# Editing a minibinder against an ArsR-family regulator

The target is an ArsR-family transcriptional regulator from Alphaproteobacteria.

Target sequence: MDPIDILSALAEETRLEALRLLWDGQEHCVCELMKRLGASQSRMSRHMGVLKVAGLVIDRRDAQWVRYRRNPNLDPKIIAVVEAVLALPARDRRAAA

Starting binder sequence: MSKKEIALLLYRLFLAASDDDVDAVVEAAQQFAEAQGYSKDDLMEEAGGDYASFFEVLYEKMQ

A model of the two together, with the target as the first chain:
Amino acid sequence: MDPIDILSALAEETRLEALRLLWDGQEHCVCELMKRLGASQSRMSRHMGVLKVAGLVIDRRDAQWVRYRRNPNLDPKIIAVVEAVLALPARDRRAAA
Amino acid sequence: MSKKEIALLLYRLFLAASDDDVDAVVEAAQQFAEAQGYSKDDLMEEAGGDYASFFEVLYEKMQ
């Protein structure tokens, strides 16, 4: 996995929040992610595609549904990077000056 | 530019798109698929209703 691709995948608030939801190791349907993160289907699918291409998540189709989960086969060093980033508090961007 | 190269470029554009531009890229890829003789709805069904998977399916269909 290319470290630049990992860092680029992490550099977006919707993708970070999606990863926080997925870090329980359970499958989540794309419809749940859309509702909880306030994103349209095309926007959510794009963000999940970025995470998938970076290797951070995998998908599974169950009939007409796509479900995402954390990639269970991540290198421990990649897991450590992601967990360190996710441990940082989410910030309100309006407070930046 | 080969059909596979065009499909890959469209996928790269999709992943790189802004939130405001993503729908236009999806539409362009759907139009390209139909110009190649594929039903966009059939490809989307094969992709499980997922736009990211649609681009992967499209790439696999090109020669």

All structures and binding outcomes here are computed predictions, untested by experiment.

## L13Q and E60D

Does the mutant carrying L13Q and E60D gain or lose affinity compared with the starting binder?

It gains predicted affinity. The contacts do not explain why: neither binder position, 13 in helix 1 or 60 in helix 4, steadily touches the target before or after. Neither edit can be credited alone, and both enter the parent sequence, the best design so far and the basis of the next mutant.

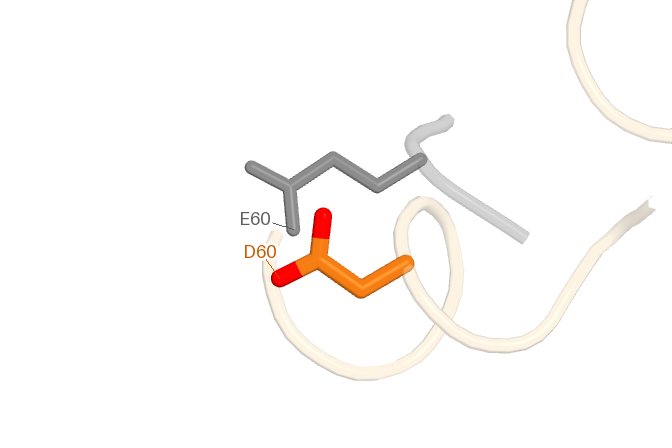
E60D, with the old side chain gray and the new one orange; target residues, blue in other close-ups, are too distant to appear. Each close-up shows one of several predicted models, with close polar atoms joined by dashes; some don't hold up in repeat predictions, and the text doesn't count them.

## D19Y and G48D

Does pairing D19Y with G48D sacrifice binding strength?

Yes, predicted strength falls sharply, and both edits are discarded. The binder's loop residue D19 forms a salt bridge with target R46, hydrogen-bonds to H47, and holds R43 through packing and a backbone hydrogen bond. Binder G48 only grazes the target. The mutant cannot be placed reliably; losing the aspartate is the likelier cause, though the edits are not tested separately.

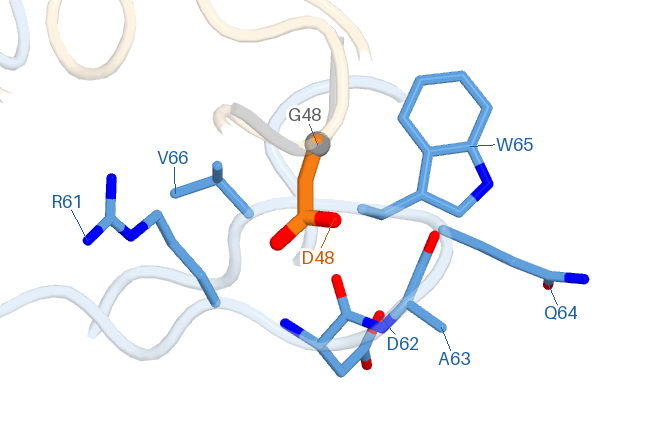
G48D beside target residues R61 through V66.

## F14A

I'm tempted to drop F14A from the panel. Would that mean missing a better binder?

No, drop it; predicted binding declines steeply. In helix 1 of the parent sequence, F14 rests against target S45 and R46. With alanine, no dependable bound arrangement emerges, probably because a methyl group cannot cover the surface that the ring does.

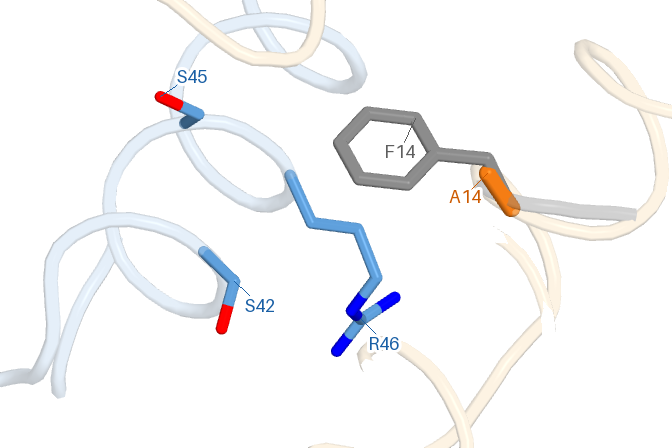
F14A laid onto the parent's pose, with target S42, S45 and R46.

## D20Y

Is D20Y worth synthesizing if my goal is tighter binding?

No, it is predicted to bind far worse. The binder's loop residue D20 forms a salt bridge with target R43, which a bulky, neutral tyrosine cannot reproduce. The mutant's position on the target becomes uncertain, suggesting that this charge pair helps anchor the loop. D20 stays.

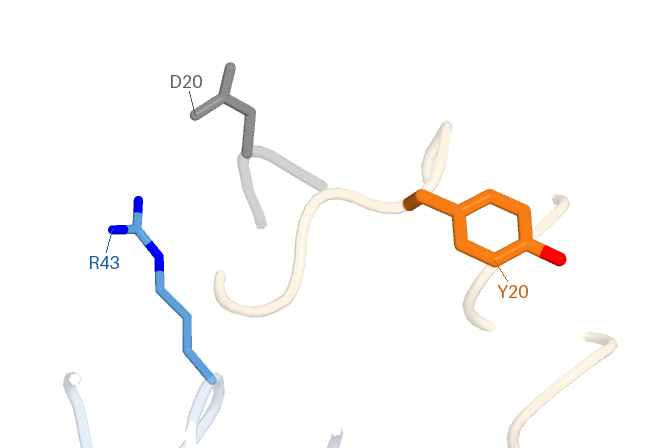
D20Y laid onto the parent's pose, with target R43.

## V22A

Is V22A likely to gain or lose affinity?

It is expected to lose a great deal. V22, in binder helix 2, nestles against target S42, R43 and R46, while the alanine mutant finds no convincing fit. Valine's branched side chain plausibly fills space beside the arginines that the binder's acidic loop engages, and it is retained.

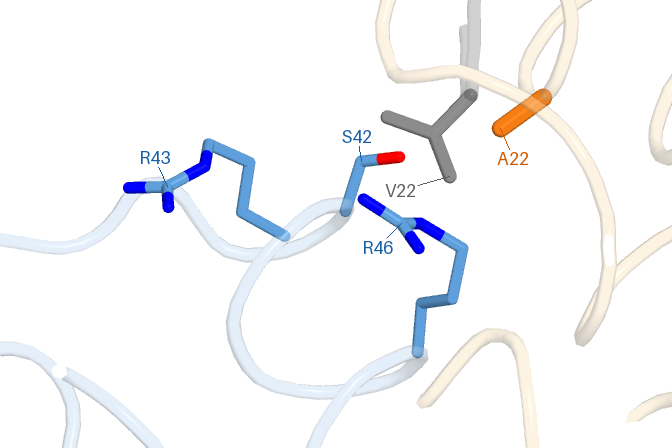
V22A with target S42, R43 and R46.

## D50E

Compared with the parent sequence, does D50E gain or lose affinity, and why?

It loses predicted affinity and is set aside. The binder's loop residue D50 hydrogen-bonds to target S45 and lies against V66. With glutamate, the binder shifts and position 50 makes a backbone hydrogen bond to target K52 instead.

New contacts appear, including binder M44 against target R61, but binder G49 loses its bond to target Q41 and binder Y51 leaves target Q41 and S42. Since the charge is unchanged, side-chain length seems to matter.

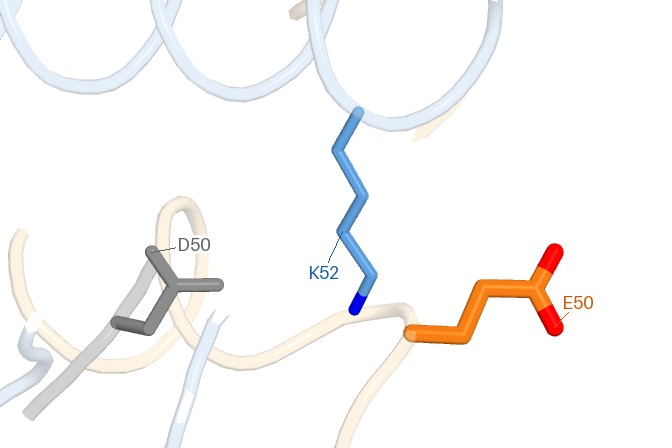
D50E near target K52, with the old binder laid onto the new pose.

## F14Y

Does F14Y cost any binding strength?

Yes, the predicted cost is large, so F14 remains. Tyrosine keeps the ring that lies against target S45 and R46, yet the mutant has no trustworthy placement. Its added hydroxyl may be too bulky or too polar for the site. Together with F14A, this suggests a close fit around phenylalanine.

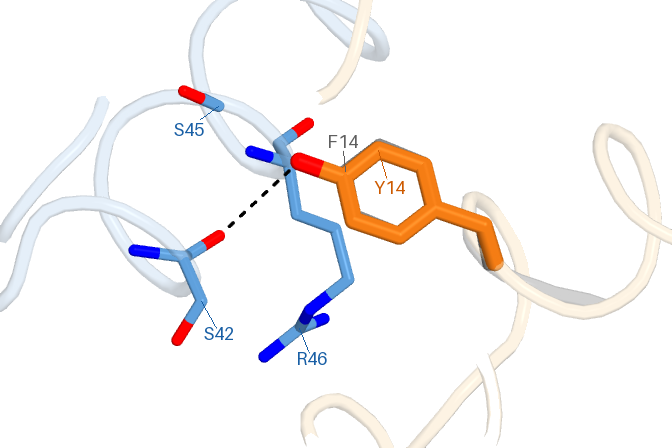
F14Y with target S42, S45 and R46.

## A17D

Would leaving A17D off the panel mean missing a better binder?

No, leave it off; modelled binding declines. The binder's loop residue A17 makes a backbone hydrogen bond to target R46. Aspartate only brushes target R15 and R46, and binder L15 also loses its backbone bond to R46. An acid near arginines looks attractive, but here it appears to disturb the backbone geometry that holds R46.

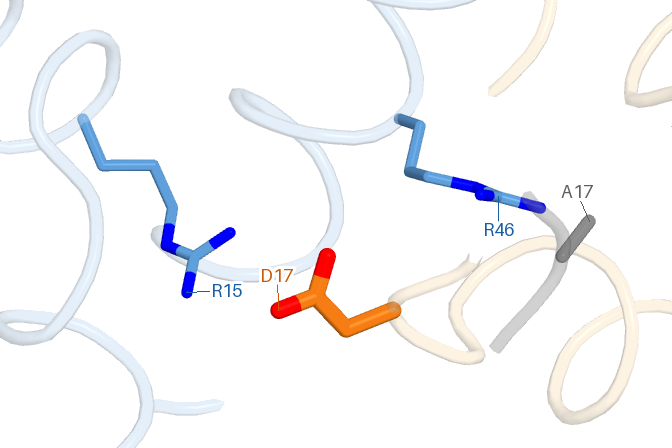
A17D near target R15 and R46, with the old binder laid onto the new pose.

## A52D

If I want tighter binding, is A52D worth making?

Yes, it is predicted to bind better. A52, in binder helix 4, hardly reaches the target. Aspartate settles against target S45 and G49 and forms a salt bridge with target K52, which gives up its pairing with binder E56. Binder Y11 also gains contact with target V53. These gains apparently outweigh having the negative charge of target D59 nearby, and A52D joins the parent sequence.

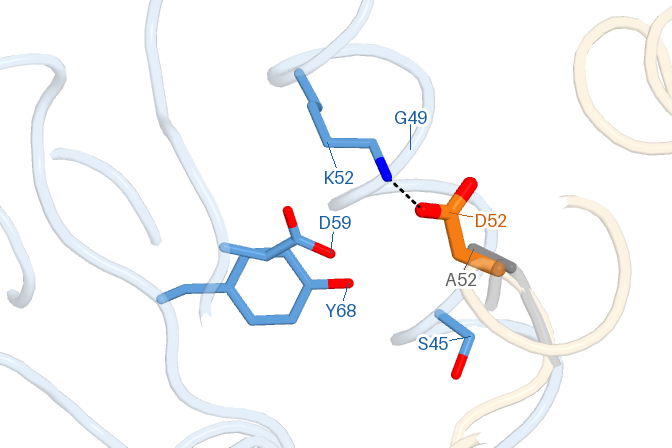
A52D with target S45, G49, K52, D59 and Y68.

## Q30L

Should Q30L be expected to gain or lose affinity?

It is expected to gain affinity and is carried forward. Position 30, in binder helix 2, has no lasting target contact as either glutamine or leucine. Elsewhere, binder D50 gains packing against target Y68, and binder Y51 against target S45. Leucine favors helices and might steady the binder's fold, but the contacts reveal no direct cause.

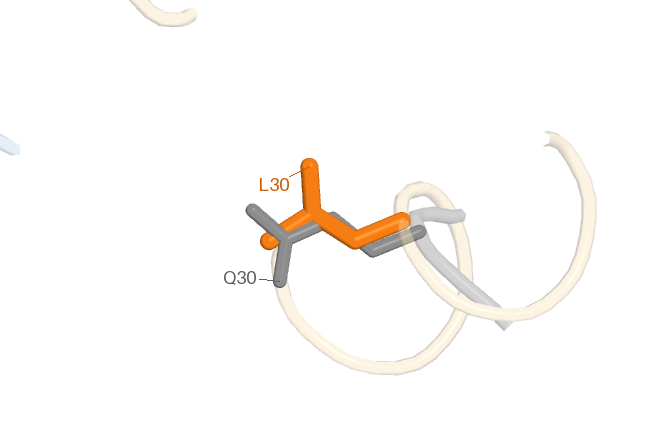
Q30L, with no target residue near enough to be drawn.

## G48S and S53N

Does combining G48S with S53N gain or lose affinity relative to the parent sequence?

Neither; predicted affinity is about the same. Both binder positions originally just skim the target. In the loop, S48 now meets target R61, Q64 and W65 and hydrogen-bonds to the backbone of A63. In helix 4, N53 hydrogen-bonds to target D59 and R61.

However, the packing that appeared with Q30L is lost. That loss, or the cost of stripping water from polar groups, may cancel the new bonds. Neither edit is kept.

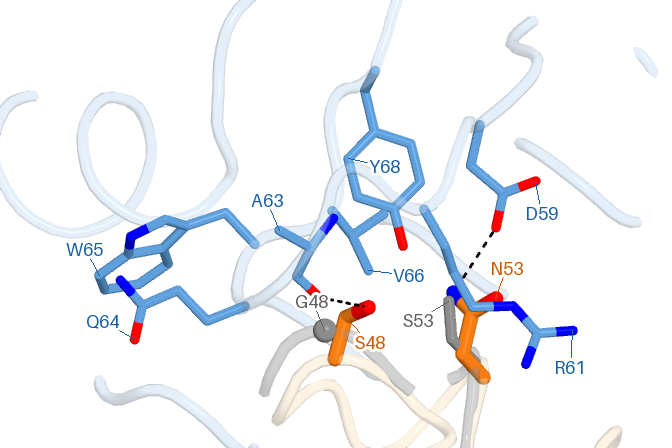
G48S and S53N with target D59, R61, A63, Q64, W65, V66 and Y68.

## D23A

Is binding strength sacrificed with D23A?

Yes, predicted binding is far weaker, so D23 is kept. This aspartate in binder helix 2 hydrogen-bonds to target S42. Alanine scarcely touches that serine, and binder D50 also loses its packing against target Y68. The size of the drop suggests that the bond to S42 is an important anchor.

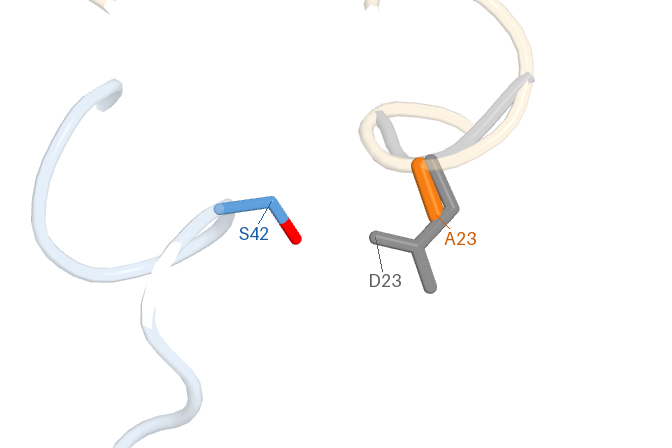
D23A with target S42.

## D50I

If I drop D50I from the panel, do I miss a better binder?

No, drop it; computed binding is much worse. Binder D50 hydrogen-bonds to target S45 and Y68 and sits against V66 and Y68. Isoleucine's side chain cannot make those bonds, and the residue instead forms a backbone hydrogen bond to target K52.

As with D50E, the binder shifts, pulling its G49 from target Q41 and its Y51 from Q41 and S42, despite new contacts elsewhere. The two mutants suggest that this site needs both aspartate's short reach and its hydrogen bonding.

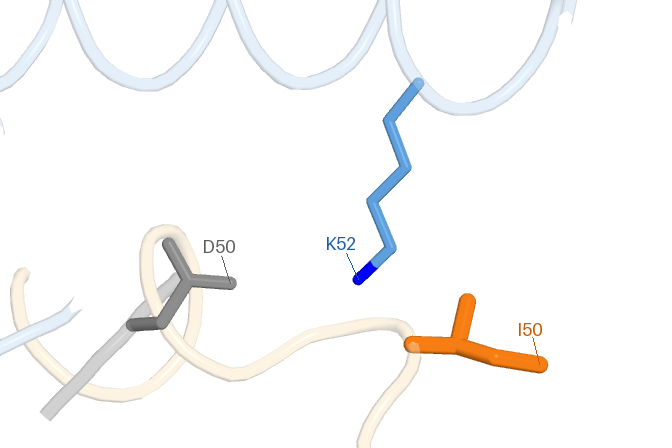
D50I near target K52, with the old binder laid onto the new pose.

## G49N

Does G49N merit synthesis if the goal is tighter binding?

Yes, modelled binding improves. The binder's loop residue G49 offers only a backbone hydrogen bond to target Q41. Asparagine preserves it, adds a hydrogen bond to the backbone of target Q64, and leans against W65. The benefit probably comes from extending the interface while keeping an existing anchor. G49N enters the parent sequence.

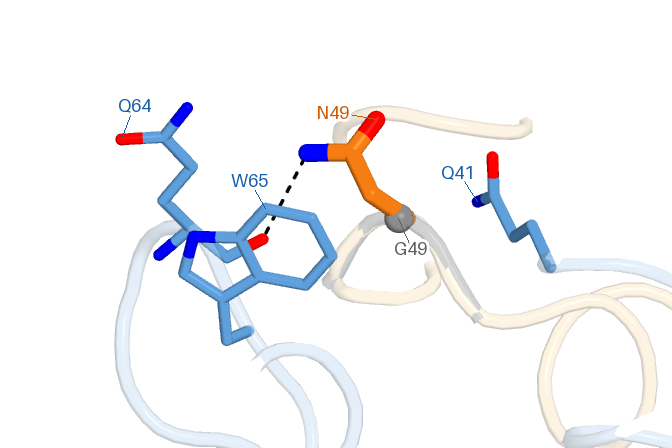
Binder edit G49N with target Q41, Q64 and W65.

## S53L

Which is likelier for S53L, a gain or a loss of affinity?

A loss is predicted, and the edit is not kept. S53, in binder helix 4, lightly touches target D59, R61 and V66, and leucine presses against them more fully. Meanwhile, binder G48 loses its backbone-to-backbone hydrogen bond with target V66, and binder N49 comes away from target W65. The larger, nonpolar side chain may pry the neighboring loop loose, outweighing any relief as binder D52 parts from the like-charged target D59.

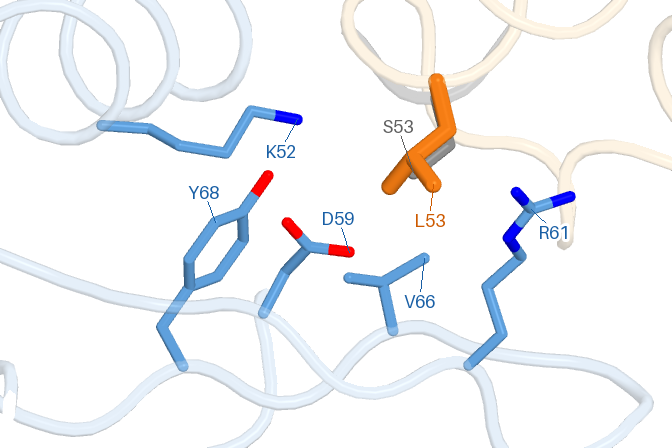
S53L with target K52, D59, R61, V66 and Y68.

## L15K

Does L15K gain or lose affinity against the parent sequence, and why?

It loses heavily in predicted affinity and is rejected. L15, in binder helix 1, makes a backbone hydrogen bond to target R46 and covers target G49 and V50. The lysine mutant has no reliable binding position, plausibly because this nonpolar patch on the target's helix is a poor home for a charge.

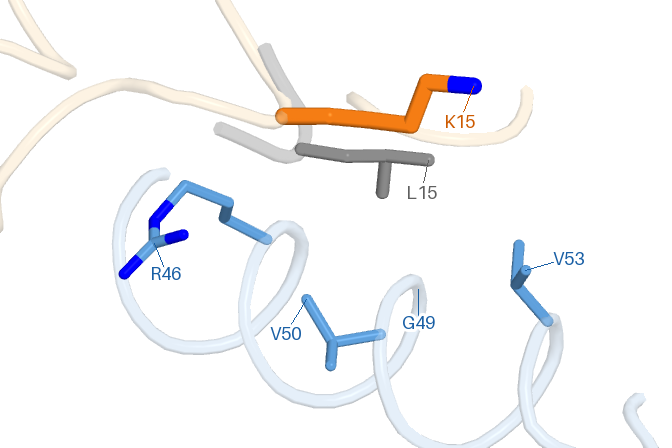
L15K with target R46, G49, V50 and V53.

## The resulting design

The best design carries L13Q, Q30L, G49N, A52D and E60D. It is predicted to bind far better than the starting binder, with a confidently modelled interface.

Final sequence: MSKKEIALLLYRQFLAASDDDVDAVVEAALQFAEAQGYSKDDLMEEAGNDYDSFFEVLYDKMQ

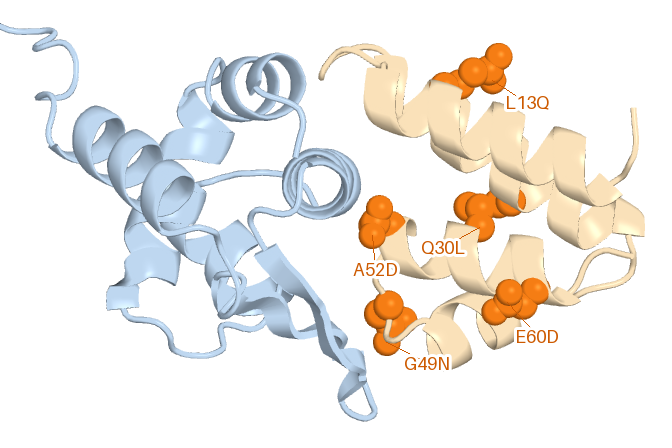
The whole final complex, with the target pale blue, the binder pale orange and the side chains that differ from the start as orange spheres.

## What this target wants from a binder

The predictions favor closely fitted nonpolar side chains along the target's helical stretch from Q41 to V53. On the binder, these are phenylalanine at 14, leucine at 15 and valine at 22, supported by the rings of Y11 and Y51.

They also favor well-placed aspartates on the binder: D19 and D20 facing target R46 and R43, D23 facing target S42, D50 facing target S45 and Y68, and D52 facing target K52. Asparagine at binder position 49 extends the interface to target Q64 and W65. Away from the interface, Q30L and the L13Q and E60D pair help for reasons that remain uncertain.

The predictions weigh against trimming binder F14, V22 or D23 to alanine, putting tyrosine at 14 or 20, placing lysine at 15 or aspartate at 17, lengthening D50 or making it nonpolar, and crowding position 53 with leucine. Replacing D19 also looks risky, though it is changed only alongside G48. Added contacts alone do not ensure better predicted binding; they seem most useful when the binder's existing position and backbone hydrogen bonds survive.